Q: The target is aspartate kinase from Bacillota.

Target sequence: MNSPISQITTEENVTLITLDNIPANTQDIARIFSAIGKSGVNIDMISQTSPYKGSVNISFSLQDEDLFTVLKTLKSFKADYEDLRIDINSNNVKISLFGEGMKTTPGTAAKTMELLAQNDIDIQLITTSEVDISYLISAADKDKAVKCFKEYFNI

Starting binder: MKKFRITMEPVGEPDENGKPKKVSIKLINEDDDTEIEATSDYETGKVVVDDKEELKKLIKESPNNKVLLKAFLRLIEEEEKQ

Co-folded model of the target and the binder:
């Protein structure tokens, strides 16, 4: 088995939330995510920008069914963070590519990005580890993305 | 393939307590950048929604976007309750 990728999984019904203009300090960020956690919502695929002019932008994913619970929680922070802008994007799929062979095969992430680009698939969010690459893409692109990965990696 | 997103942002200068006087909630069609906008004015208590009936029609006709479109409608309804 020479493929760096041995398994592809998909998670449907994923919503991406982006919070703009959060104060660039860990205490404010922790306060927001602690409140989301206390509401019982499992969040995933967290990404944060570098601080810029005292603020950060944070994106994270969650299941569609949890969207309104998170919005209720975030609404309570609008009084505390007057410049808070919320962007909500749903109808996404998370595609996860897993393989122990990624540890010993450099350039696997670059190759998977290349495959998506060749198929005109826009990437909304990426997370990686030594053995896992996950992409958030439009649900409309799911079949095309899965097909191109399976064909290339012979799965 | 119809892909939508929702933005929610303050409009104008905040009041003397730093709270927004007005909030804009937009449903944006990513295919053509058309928008449905709801504006909530906290000083007057007035919510103005353009094309609310078009929103309800979109929810019925776009099942792949149903969760997002219903969330947008519910956000507007919550603003109207205040």
């Amino acid at each position: 088995m020479n493929s760096p990728i041995s398994q592809i999984t998909t998670e449907e019904n994923v919503t991406l939330i982006t919070l703009d203009n959060i104060p660039a300090n860990t205490q404010d960020i922790a306060r927001i995510f602690s409140a989301i956690g206390k509401s019982g919502v499992n969040i995933d695929m967290i990404s944060q920008t570098s601080p810029y002019k005292g603020s950060v932008n944070i994106s994270f994913s969650l299941q569609d069914e949890d969207l309104f619970t998170v919005l209720k929680t975030l609404k309570s922070f609008k009084a505390d963070y007057e410049d808070l802008r919320i962007d909500i994007n749903s109808n996404n799929v998370k595609i996860s590519l897993f393989g122990e062979g990624m540890k010993t095969t450099p350039g696997t992430a670059a190759k998977t990005m290349e495959l998506l680009a060749q198929n005109d698939i826009d990437i909304q969010l990426i997370t990686t580890s030594e053995v896992d690459i996950s992409y958030l893409i439009s649900a409309a692109d799911k079949d095309k993305a899965v097909k191109c990965f399976k064909e290339y990696f012979n799965i | 393939m119809k892909k939508f997103r929702i933005t929610m942002e303050p409009v104008g200068e905040p009041d003397e307590n730093g709270k927004p006087k007005k909030v804009s909630i937009k449903l944006i069609n990513e295919d053509d950048d058309t928008e449905i906008e709801a504006t909530s004015d906290y000083e007057t208590g007035k919510v103005v929604v353009d094309d609310k009936e078009e929103l309800k029609k979109l929810i019925k006709e776009s099942p792949n976007n149903k969760v997002l479109l219903k969330a947008f409608l519910r956000l507007i309804e919550e603003e109207e309750k205040q």

A: All structures and binding outcomes here are computational predictions, and none has been measured.

Q: What does Arg74Lys do in the binder's second helix?

A: Predicted binding is about the same, so the parent sequence stays. Either side chain rests against target Phe68, suggesting that both long stems can cover the ring.

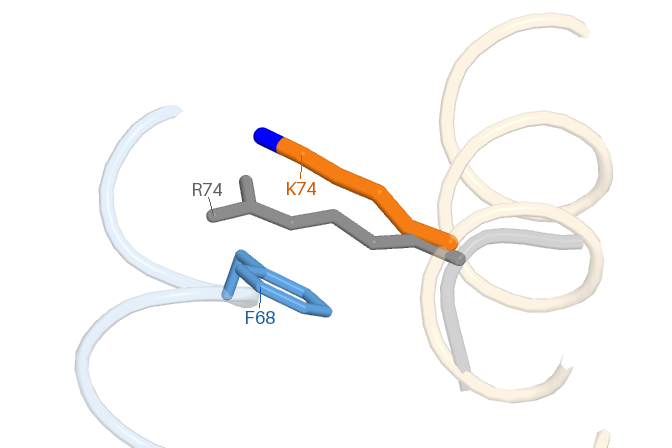
Arg74Lys beside target Phe68, with the old side chain gray, the new one orange and the target blue. The close-ups each come from a single predicted structure, whose polar contacts are dashed; only those that persist from model to model count as bonds in the text.

Q: And Val67Ala, in the same helix?

A: This mutant is predicted to bind worse, and Val67 stays. Alanine still touches target Asp64, but binder Leu75 loses target Leu71, so the smaller side chain may change how the helix sits.

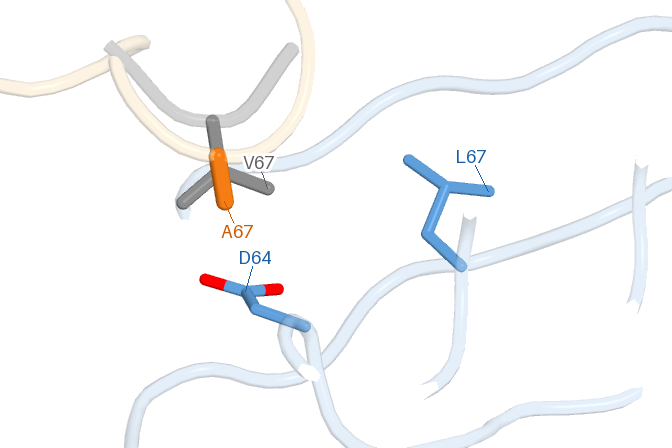
Val67Ala with target Asp64 and Leu67.

Q: How does Thr7Val fare in the first strand?

A: It is predicted to boost binding greatly and becomes the parent sequence. Valine trades a hydroxyl for a methyl and still lies against target Arg85, perhaps suiting its hydrocarbon stem better. Binder Val23 also reaches target Lys78, though these small changes hardly explain so large a gain.

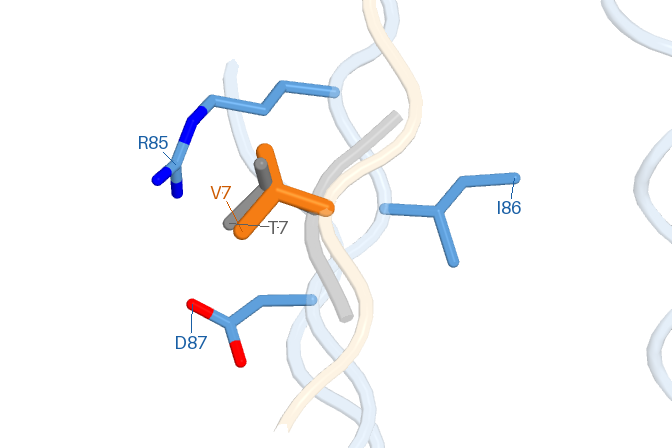
Thr7Val with target Arg85, Ile86 and Asp87.

Q: What about Glu78Ser in the second helix?

A: The predicted effect is neutral, so Glu78 remains. Glutamate only grazes target Phe68 and Lys75, while serine hydrogen-bonds to that lysine without evident benefit.

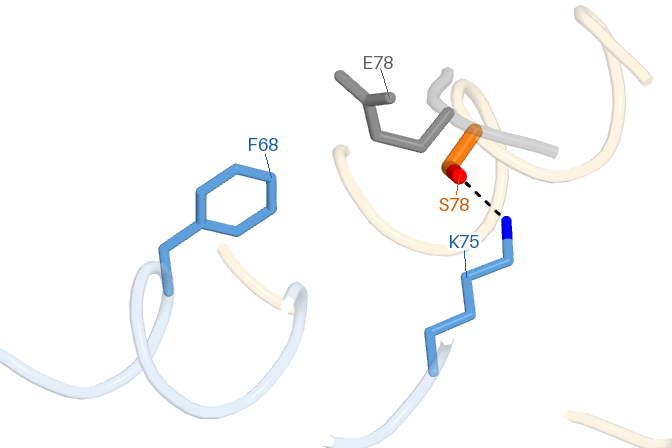
Glu78Ser with target Phe68 and Lys75.

Q: And Glu79Trp, one residue along?

A: It underperforms in silico and is dropped. Glutamate forms salt bridges with target Lys75 and Lys78, whereas tryptophan merely leans on Lys75. Losing the charge pairing probably matters, and binder Leu68 and Leu75 also part from target Ile88 and Leu71, respectively.

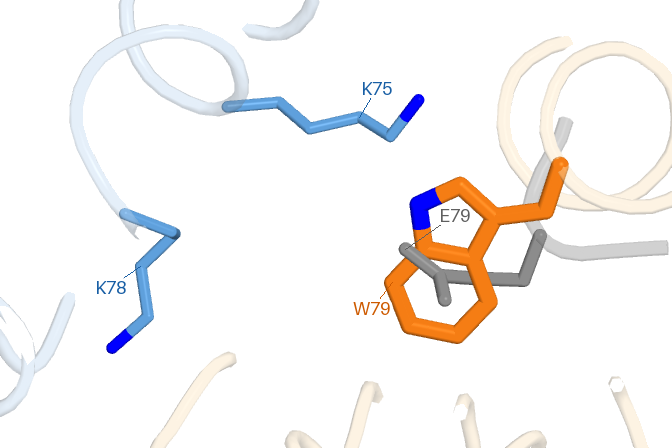
Glu79Trp with target Lys75 and Lys78.

Q: What happens with Glu78Tyr?

A: It is predicted to diminish binding sharply, so the parent sequence stands. Tyrosine exchanges glutamate's light contacts for packing against target Lys72, and binder Leu68 loses target Ile88, although contacts form elsewhere. Since serine is tolerated here, the ring's bulk is a likelier cause than the missing charge.

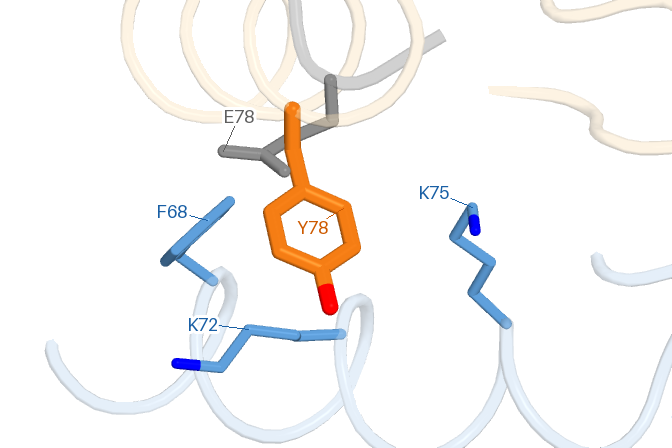
Glu78Tyr with target Phe68, Lys72 and Lys75.

Q: What does Val23Met do in the second strand?

A: It performs about like the parent sequence in silico and is not kept. Both residues touch target Lys78, and methionine's extra length finds no new partner.

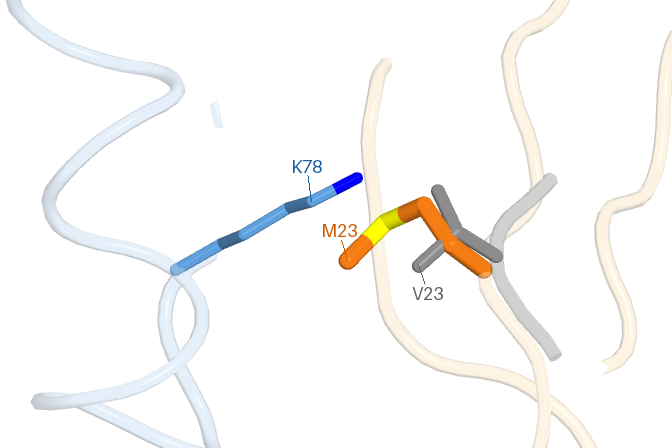
Val23Met with target Lys78.

Q: How about Ala71Met in the second helix?

A: This substitution is predicted to destabilize the complex, so Ala71 stays. Alanine touches target Leu67, and methionine adds target Phe68 and Leu71. However, binder Met8 and Val23 lose target Lys78, and binder Leu68 loses target Ile88. The longer side chain may wedge the surfaces apart.

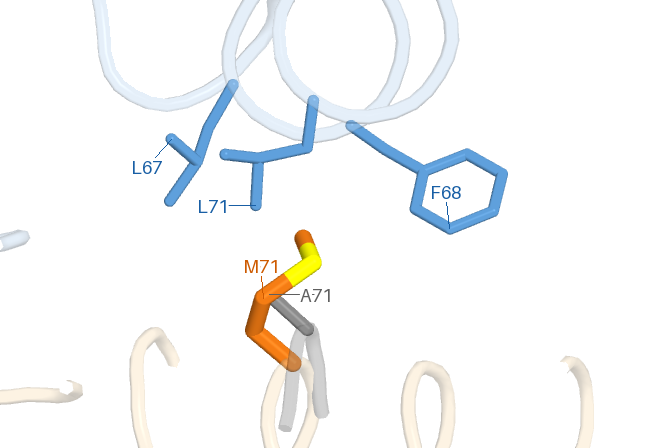
Ala71Met with target Leu67, Phe68 and Leu71.

Q: And Arg5Val in the first strand?

A: The predicted effect is strongly negative, and Arg5 is retained. Arginine sits near the like charge of target Arg85, but forms a salt bridge with target Asp87 and touches Asn89. Valine meets target Ile88 and Asn89 without any charge pairing, while binder Val7 and Glu9 lose their packing against target Arg85. The bridge may help position the strand.

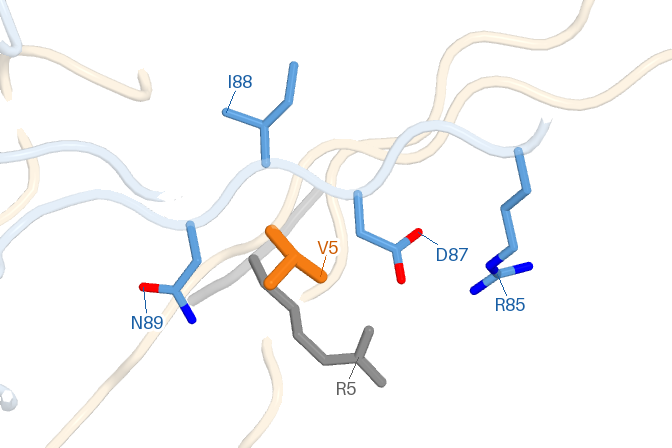
Arg5Val with target Arg85, Asp87, Ile88 and Asn89.

Q: What comes of Lys2His, in the N-terminal loop?

A: Predicted binding hardly moves, and Lys2 stays. Both residues only brush target Asn91, which fits a peripheral position.

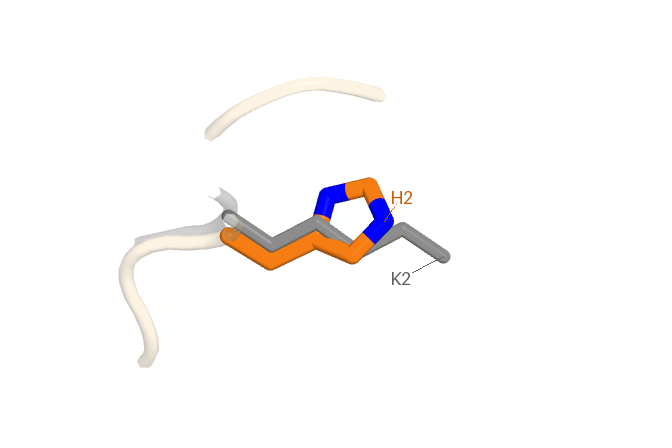
Lys2His, with no target residue near enough to be drawn.

Q: How does Ile6Ala fare in the first strand?

A: It is predicted to bind far worse and is discarded. Both residues touch target Ile88 and share a backbone hydrogen bond with it, but binder Lys3 and Leu68 lose their contacts with target Ser90. Alanine buries less surface and favors strands less than isoleucine, either of which could contribute.

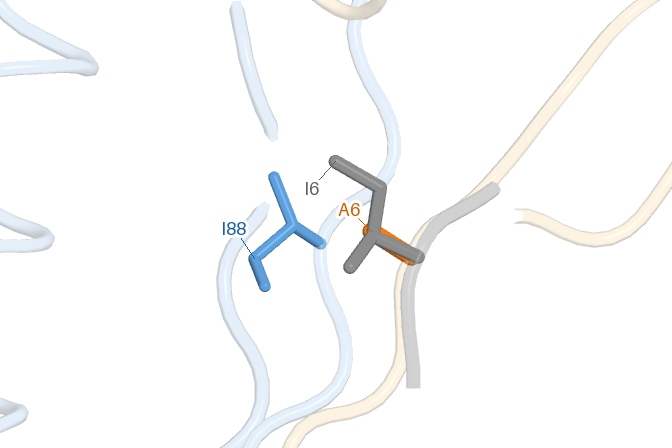
Ile6Ala with target Ile88.

Q: What about Met8Phe, farther along that strand?

A: This mutant underperforms badly in silico, so Met8 remains. Phenylalanine preserves the contact with target Lys78 and the backbone hydrogen bond to target Ile86, while binder Val23 loses that lysine. The contacts explain little, though a rigid ring may fit less well than a flexible chain.

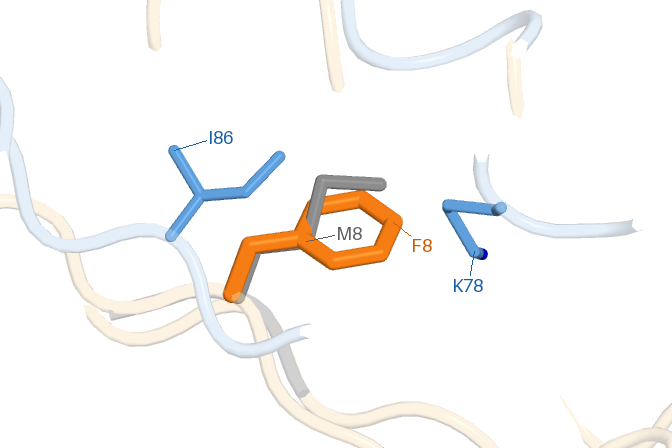
Met8Phe with target Lys78 and Ile86.

Q: And Leu68Ile in the second helix?

A: Binding is predicted to be essentially unchanged, and Leu68 stays. Both isomers lie against target Ile88 and Ser90, so the site appears to accept either branching pattern.

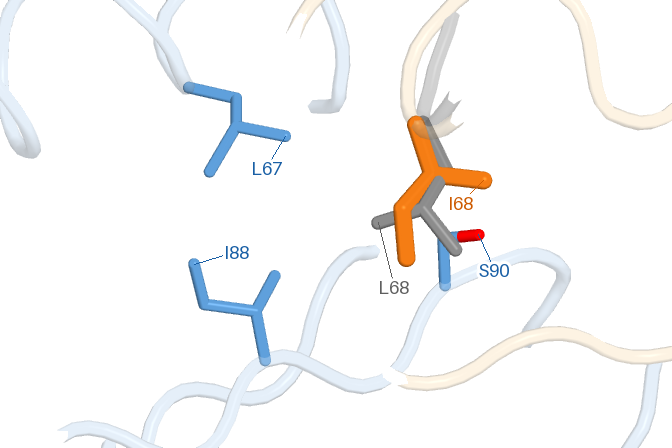
Leu68Ile with target Leu67, Ile88 and Ser90.

Q: What does Leu68Tyr do at that position?

A: It is predicted to diminish binding and is set aside. Tyrosine keeps leucine's partners, adds target Leu67 and Asn89, and hydrogen-bonds to the backbone of target Ile88. Yet binder Met8 loses target Lys78, and binder Leu75 loses target Leu71. Making room for the ring seems to cost packing elsewhere.

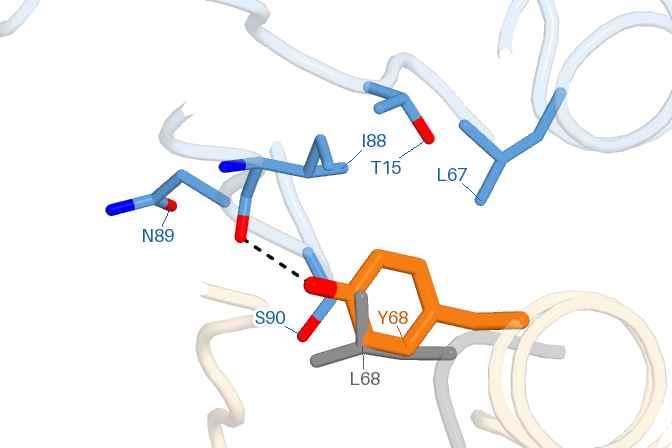
Leu68Tyr with target Thr15, Leu67, Ile88, Asn89 and Ser90.

Q: How about Asn65Arg, in the loop before that helix?

A: The predicted effect is negative, so the parent sequence is unchanged. Both residues only skim target Asn91, and the contacts do not explain the decline.

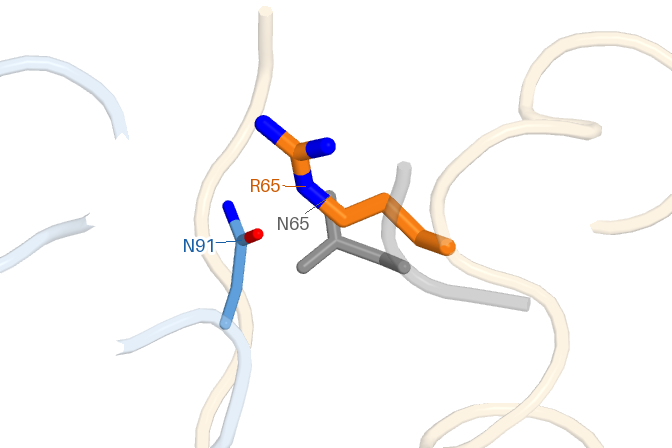
Asn65Arg with target Asn91.

Q: What happens with Pro10Ser in the first strand?

A: This mutant is predicted to bind better and becomes the parent sequence. Proline rests against target Asp83, whereas serine hydrogen-bonds to target Lys78 and to both the side chain and backbone of target Glu82. Binder Met8 adds packing against target Lys75 and Ile86, and binder Lys19 forms a salt bridge with target Asp80. A small hydroxyl seems to suit this charged patch, outweighing some contacts lost by binder Lys3 and Ile6.

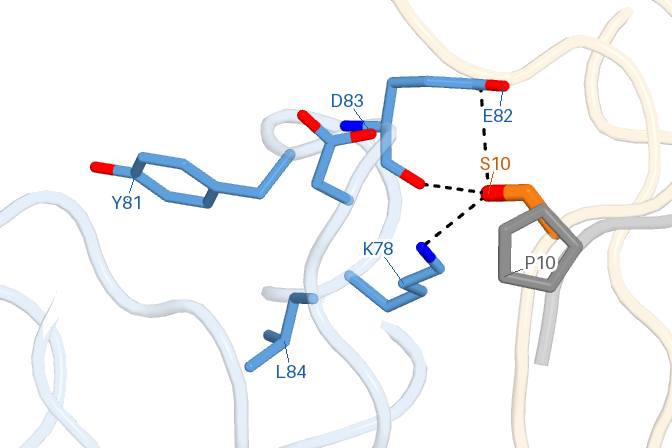
Pro10Ser with target Lys78, Tyr81, Glu82, Asp83 and Leu84.

Q: And Met8Glu, in the same strand?

A: It is predicted to destabilize the complex severely and is dropped. Methionine nestles against target Lys75, Lys78 and Ile86, but the mutant cannot be placed reliably on the target, so its contacts are unknown. Despite the nearby lysines, the site probably presents mostly hydrocarbon, where burying a carboxylate would be costly.

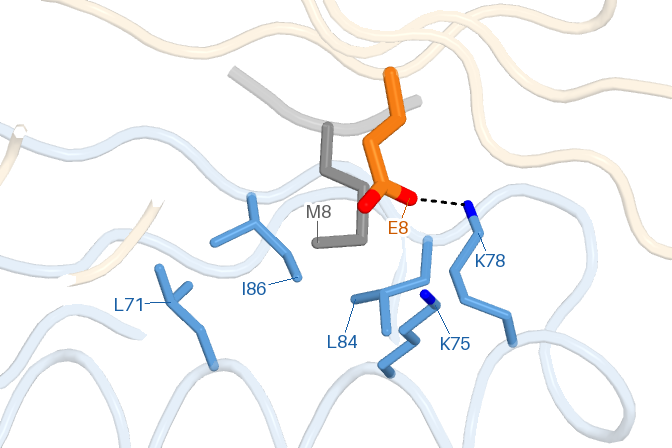
Met8Glu with target Leu71, Lys75, Lys78, Leu84 and Ile86.

Q: How does Tyr42Met fare, in a binder loop?

A: It roughly matches the parent sequence in silico, so Tyr42 stays. Tyrosine hydrogen-bonds to the backbone of target Lys75 and touches target Lys78 and Ala79. Methionine retains only the alanine contact, suggesting that the others are dispensable.

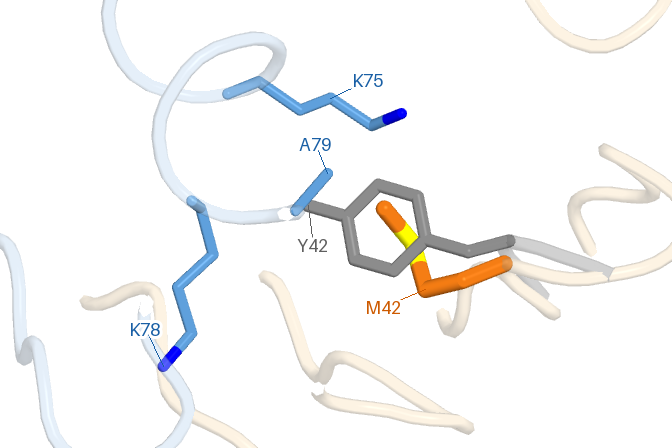
Tyr42Met with target Lys75, Lys78 and Ala79.

Q: Which design comes out best overall?

A: The one carrying Thr7Val and Pro10Ser. It is predicted to bind far better than the starting binder, and its interface is modelled with confidence.

Final sequence: MKKFRIVMESVGEPDENGKPKKVSIKLINEDDDTEIEATSDYETGKVVVDDKEELKKLIKESPNNKVLLKAFLRLIEEEEKQ

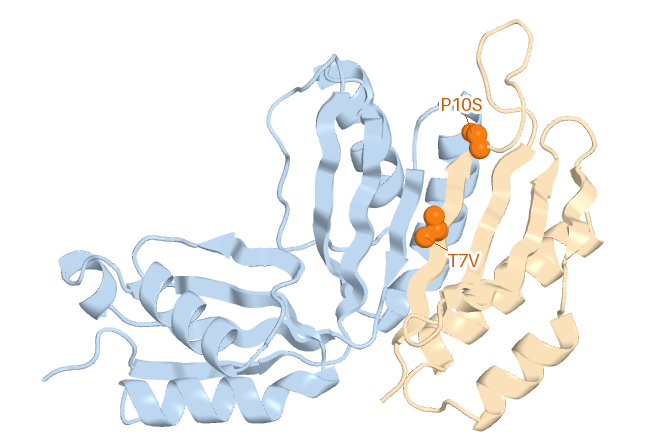
The whole final complex, with the target pale blue, the binder pale orange and the Thr7Val and Pro10Ser side chains as orange spheres.

Q: What does this target want from a binder?

A: The predictions favor a strand that pairs with the target's own, through backbone hydrogen bonds from binder Ile6 to target Ile88 and from binder Met8 to target Ile86. Along that binder strand, they favor a positive Arg5 facing target Asp87, branched hydrophobic residues at positions 6 and 7, a flexible, nonpolar Met8, and a small, polar Ser10 beside target Lys78 and Glu82.

They also favor a helix covering target Leu67, Phe68 and Leu71 with closely fitted side chains: binder Val67, leucine or isoleucine at 68, a small Ala71, and Leu75, which is untested by substitution. An acidic binder Glu79 complements target Lys75. Binder positions 2, 23, 42 and 74 each tolerate the one alternative tried.

The predictions argue against shrinking binder Arg5, Ile6 or Val67, placing an acid or an aromatic ring at 8, putting arginine at 65, or adding bulk at 68, 71, 78 or 79. A larger side chain can gain local contacts and still lower predicted binding, so judge it by the fit of the whole interface.